Fitting a nanobody to a helix, a loop and a strand

How can one protein surface satisfy greasy side chains, charged groups and exposed backbone all at once? That is the problem posed by this site on the bacterial UPF0234 protein CfE428DRAFT_0350. A helix mixes hydrophobic and charged residues, then runs through a loop into a strand. Our binder is a 120-residue nanobody. All structures and binding effects here are computed predictions, not measurements.

Target sequence: MPSFDIVSEIDKQEIDNAINQAVKELATRFDFKGSTATIEWNAKDSKIELKAEDGSRLKSLHDIVTGKLARRGVDLRNVDRQDPAISPLGHATQDFVIKQGLDGDKAKEIVKAIKDQTFKVQSALQDRQIRVTGKKRDELQEVIAFLRSRDFDVTLGFKNFRD

Starting nanobody: DVQLVESGGGLVQAGGSLGLSCAASGTISSLNAMGWYRQAPGKQREMVATSLSDGEINYADSAKGRFTISRDNAKNTVYLQMNSLKPEDTAVYYCNYVEIGPRYRLTSYWGQGTQVTVSS

Predicted starting complex, target first:
């Protein structure tokens, strides 16, 4: 039976490139000389860790990193910029979590959106992807068009087409 | 640690030229930034020009078109050619070296500074 996969993918090389560009800008700014501010990539948890002496410097860090991600074509819907944390000493941290693949809640949302329509297809979560299977290729293309017309607050890709 | 040796400062007439150099020695990282900053009496230190070890260069607006930064990575030395000097360029010029370490931790080192005086 015809099928395809719904994916949500971010190119990790572009994350690395954006962080490198952010670090280079930070290294040349005088307002950060003598600063303990850092930008760290935590590959294990897929997050960018921002640290600064105060909230103002953290905001500058946030803006620099966000801008570089956007210029590298990273879809910011897949970048969960979590709330900053401020210590009693005023030190500030903030995490940007990179959403790779579809989590269970997002996958359920998309599957439900497909089911709420009249498509004659089956949708199954499989390894952080959704497989859509149906009898007709034309109906699978209608599912894709429907998904492109909606905003699920993540990037969506469609691949692995089978007959 | 990184040691910075600056040279080339001095007294020059308005409209003149002056070249600065700064050599970095010690534990030199492959990824780093070097640059020139200046501090006039009663003012905050400000960026003049920076050069990254990968060749990226940045200038302050006040330096564009008059100053040229260049870099010799083999010698870990940065140069600043200053042309069309004005009295407002009078300042102590500081060399800066920024180590970009593993996990992008930044460590900044400063030279002792060299006086540039531009007389009218």

Numbering is sequential along each chain, not by an antibody scheme. Mutations are always in the nanobody, and each trial is compared with the parent, the best design so far.

Q: CDR3 residue S108 only grazes the target's K33. How does the S108R variant bind compared with the parent?

A: It is predicted to bind more tightly and becomes the parent. R108 hydrogen bonds to the target's backbone at L26 and A27, plausibly reaching carbonyls that serine cannot. The binder's R103 also gains contacts with the target's W41, N42 and E49, although two hydrogen bonds to K33 disappear.

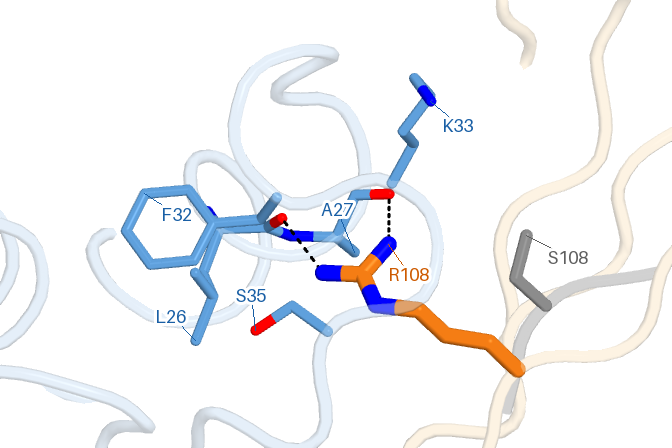
S108R near the target's L26, A27 and K33, with the old side chain gray, the new one orange and target residues blue. Only one of the repeated predictions is pictured each time, with dashes for its possible hydrogen bonds; the description keeps to bonds found in a majority of the models.

Q: L52 in CDR2 rests against the target's K24, and L106 in CDR3 against V23 and L26. How would L52G with L106K change engagement?

A: Predicted engagement weakens sharply, with no reliable pose. Glycine removes a side chain and lysine brings charge to a greasy patch, so either could be responsible.

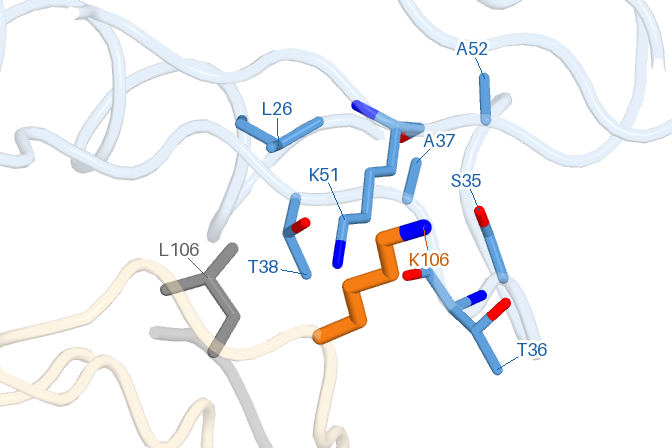
L106K, laid onto the parent's pose, near the target's L26, T36 and T38.

Q: R108 bonds to the target's backbone at L26 and A27. Does R108T leave binding intact?

A: No, predicted binding is badly impaired, and the placement becomes uncertain. Threonine cannot reach as far, but neither could the original serine, so its branched shape may also be a problem.

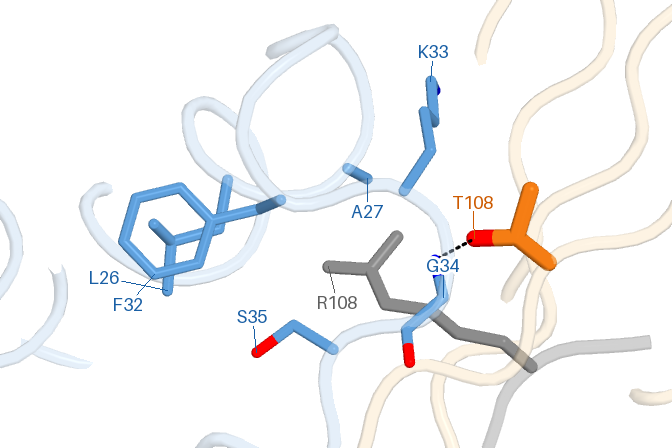
R108T beside the target's L26, A27 and K33.

Q: In CDR3, N96 brushes the target's A27, while Y104 hydrogen bonds to D16 and lies against I19, N20, V23 and W41. How does a variant with N96G and Y104N compare?

A: It is predicted to bind about as well, and the parent stays. G96 makes no lasting contact, and the binder's R103 loses its recent gains. N104 keeps touching the target's V23 and hydrogen bonds to the backbone of I39, which may offset the lost ring.

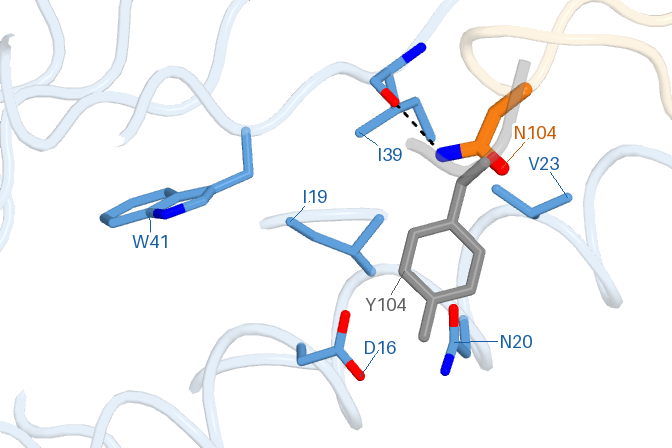
Y104N among the target's D16, V23, I39 and W41.

Q: Y104 covers that same patch, and its neighbor R105 forms a salt bridge with the target's E40. What would Y104A with R105K do to engagement?

A: It weakens greatly in the prediction, leaving no dependable pose. Lysine keeps the charge, while alanine offers neither tyrosine's surface nor asparagine's hydrogen bond. That makes alanine a suspect, though it is not tested alone.

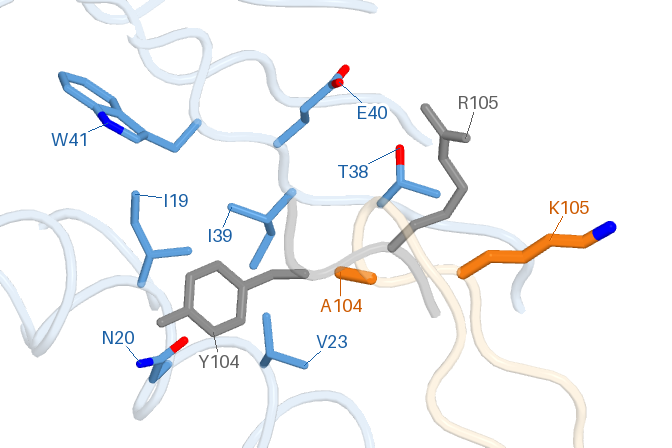
Y104A and R105K near the target's V23, I39 and E40.

Q: D54 in CDR2 forms a salt bridge with the target's K24. Does binding survive D54S intact?

A: No, it is predicted to weaken. Serine hardly reaches K24, and the lost charge pairing is the likely cost.

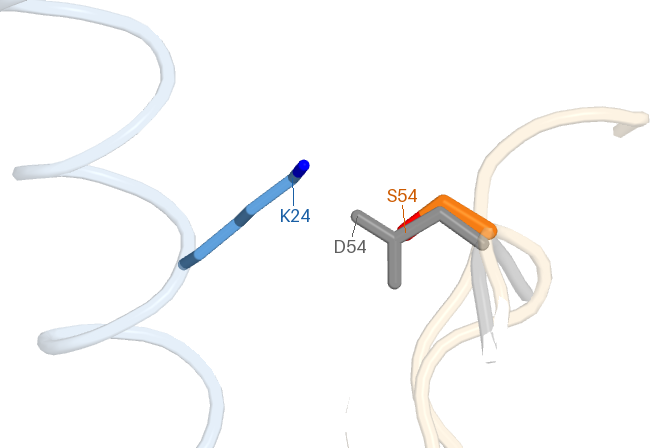
D54S opposite the target's K24.

Q: V98 in CDR3 touches the target's A27, and R105 pairs with E40. How does the variant with V98M and R105Y bind?

A: Much more weakly, by prediction, and without a trustworthy pose. Methionine may crowd the helix, and tyrosine gives up a salt bridge, but their effects cannot be separated.

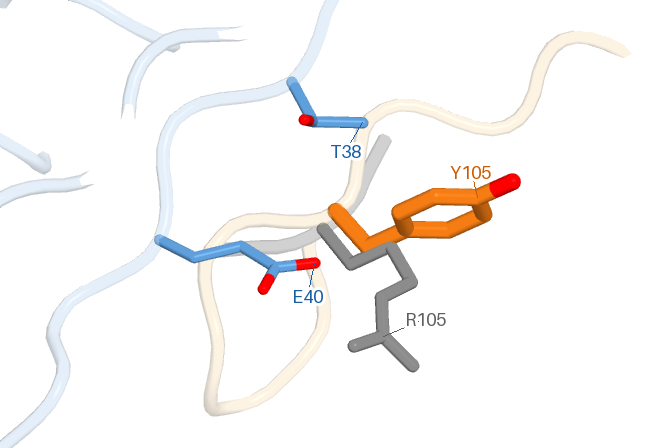
R105Y beside the target's T38 and E40.

Q: L52 leans on the target's K24, and Y104 spans the patch around I19, V23 and W41. How would L52F with Y104N alter engagement?

A: Predicted engagement strengthens, and both mutations carry forward. F52 covers the target's K24 and T28, N104 again bonds to the I39 backbone, and the binder's E56 gains a salt bridge with K24. Since Y104N appeared in a neutral pair earlier, the broader ring at 52 is a plausible contributor, though it is not isolated.

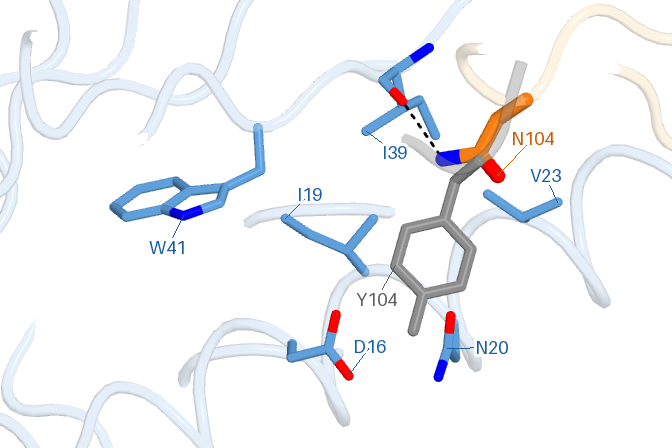
Y104N with the target's I19, V23, I39 and W41.

Q: R105 now only skims the target's T36 and T38. Does R105P preserve binding?

A: No, predicted binding falls steeply. Proline makes only glancing contact, and the binder loses hydrogen bonds from N104 to the target's I39 and from R108 to F32. Proline's rigid backbone probably distorts CDR3, so even a lightly touching residue can matter.

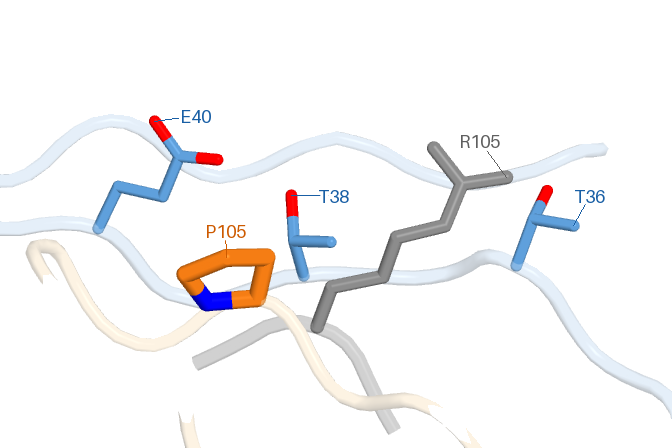
R105P near the target's T36, T38 and E40.

Q: D54 pairs with the target's K24, and R103 in CDR3 lies against E40. How does the variant with D54V and R103P compare?

A: It is predicted to bind far more weakly, with no credible placement. Valine removes a useful charge, and proline may restrict the loop beside the target's strand.

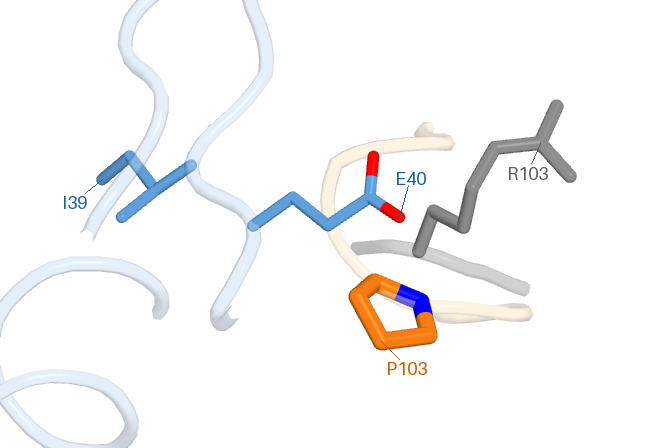
R103P, laid onto the parent's pose, by the target's I39 and E40.

Q: T50 in CDR2 touches the target's T28, and D54 bridges to K24. How would T50L with D54Q affect engagement?

A: Predicted engagement is essentially unchanged, so the parent remains. Q54 makes no consistent contact, but L50 meets the target's A27 as well as T28. Extra nonpolar contact may pay for the missing salt bridge.

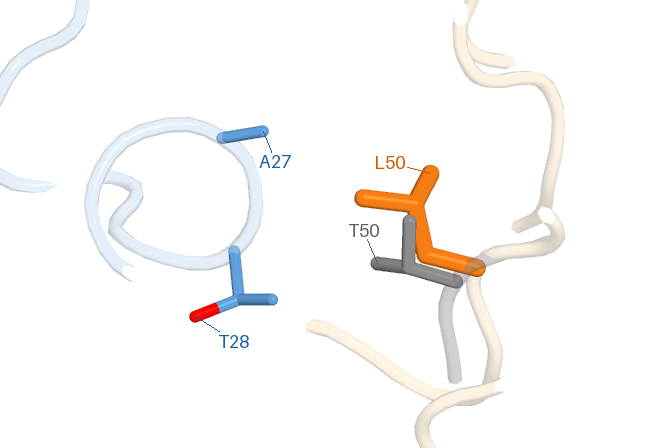
T50L against the target's A27 and T28.

Q: With T50 still on the target's T28 and D54 on K24, do T50S and D54L leave binding intact?

A: No, the predicted loss is large. S50 scarcely touches T28, and L54 finds no steady partner. This time, apparently, nothing compensates for the lost charge.

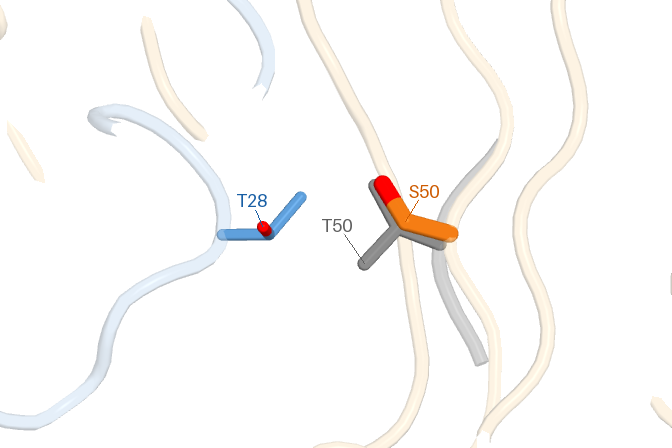
T50S next to the target's T28.

Q: N104 touches the target's V23 and bonds to the I39 backbone, while L106 sits on L26 and A27. How does the variant with N104D and L106Y bind?

A: Far more weakly, the prediction says, and its pose is unresolved. Aspartate lacks asparagine's side-chain hydrogen bond donor and brings negative charge near the target's E40. Tyrosine may also be too bulky for leucine's place.

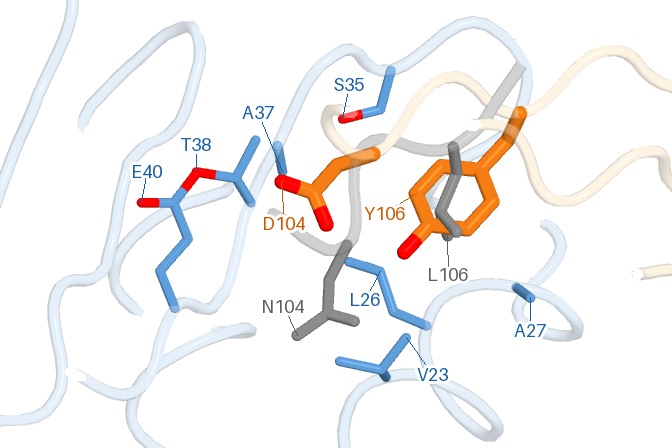
L106Y and N104D near the target's V23, L26, A27 and E40.

Q: E56 in CDR2 pairs with the target's K24, and L106 rests on L26 and A27. How would E56I with L106D change engagement?

A: It drops heavily in the prediction, and no convincing pose emerges. One mutation erases a salt bridge and the other puts charge against nonpolar side chains, so both are plausible causes.

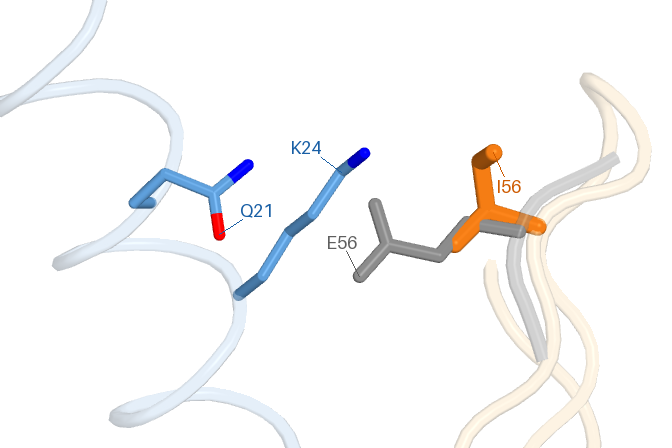
E56I, laid onto the parent's pose, near the target's Q21 and K24.

Q: F52 covers the target's K24 and T28, and R108 bonds to the backbone of L26 and F32. Does binding hold with F52L and R108V?

A: No, it is predicted to be much weaker. L52 keeps both partners, but V108 has no stable contact, and the binder's E56 and R45 lose the target's K24 and F30, respectively. Valine branches like threonine, hinting again that this shape suits position 108 poorly.

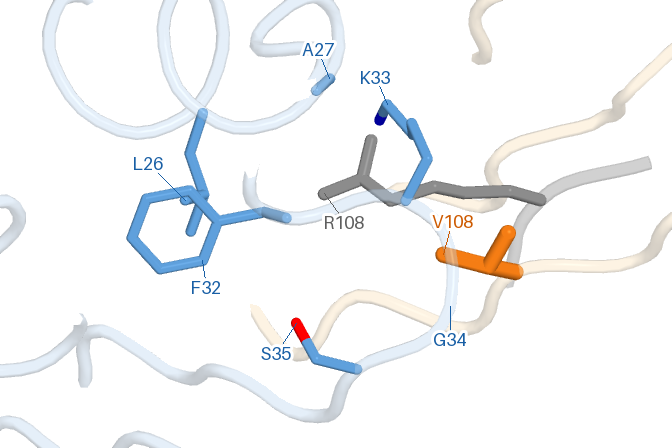
R108V near the target's L26, F32 and K33.

Q: D54 bridges to the target's K24, and R103 contacts E40. How does the variant with D54Y and R103K compare?

A: It is predicted to bind more weakly. K103 gains a salt bridge with the target's E40 and a backbone hydrogen bond with I39, but Y54 merely leans on K24. As with D54S, the missing charge may be the cost.

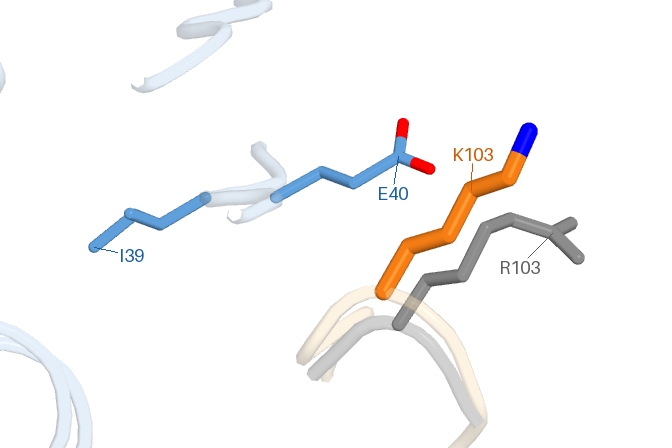
R103K beside the target's I39 and E40.

Q: R103 lies on the target's E40, and R108 holds the backbone of L26 and F32. What would R103K with R108S do to engagement?

A: Predicted engagement strengthens, and this becomes the parent. K103 lies along the target's T38 and E40 and pairs backbone to backbone with I39, despite the like charge of K51 nearby. S108 only brushes the target's K33, but the framework's Y37 regains its hydrogen bond to K33, and M47 meets T28. These gains may outweigh the arginine's bonds, though neither mutation can claim the credit alone.

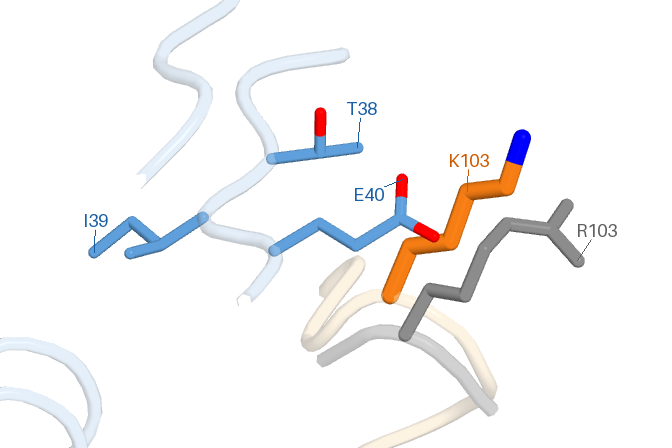
R103K along the target's T38, I39 and E40.

That last variant is the best overall. It differs from the start by L52F, R103K and Y104N, with position 108 back at serine. It is predicted to bind far better than the start, with a confidently modelled interface.

Final nanobody: DVQLVESGGGLVQAGGSLGLSCAASGTISSLNAMGWYRQAPGKQREMVATSFSDGEINYADSAKGRFTISRDNAKNTVYLQMNSLKPEDTAVYYCNYVEIGPKNRLTSYWGQGTQVTVSS

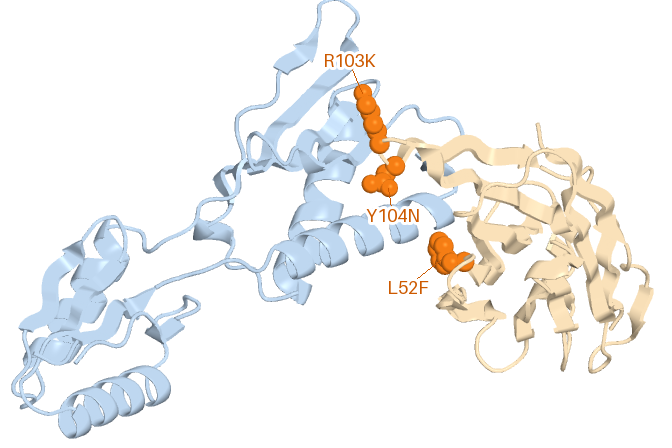
The final complex, with the target pale blue, the binder pale orange and side chains that differ from the start as orange spheres.

So what does this target want? On its helix, the predictions favor acidic binder residues at 54 and 56 facing K24, an aromatic ring at 52 over K24, A27 and T28, and threonine or possibly leucine at 50. They favor nonpolar I100 and L106 against the target's V23, L26 and A27. The framework's Y37, R45 and W110 cover the target's F30, with Y37 and N96 hydrogen bonding to K33, though of these only N96 is varied.

Along the strand, the predictions favor K103 and N104 bonding to the backbone of the target's I39, with R105 kept beside them. Position 108 accepts arginine or serine, depending on context. They disfavor proline at 105, threonine at 108 and removing the charge at 54 without compensation. Proline at 103, valine at 108, and charge or extra bulk at 106 also look unfavorable, on the weaker evidence of paired mutations.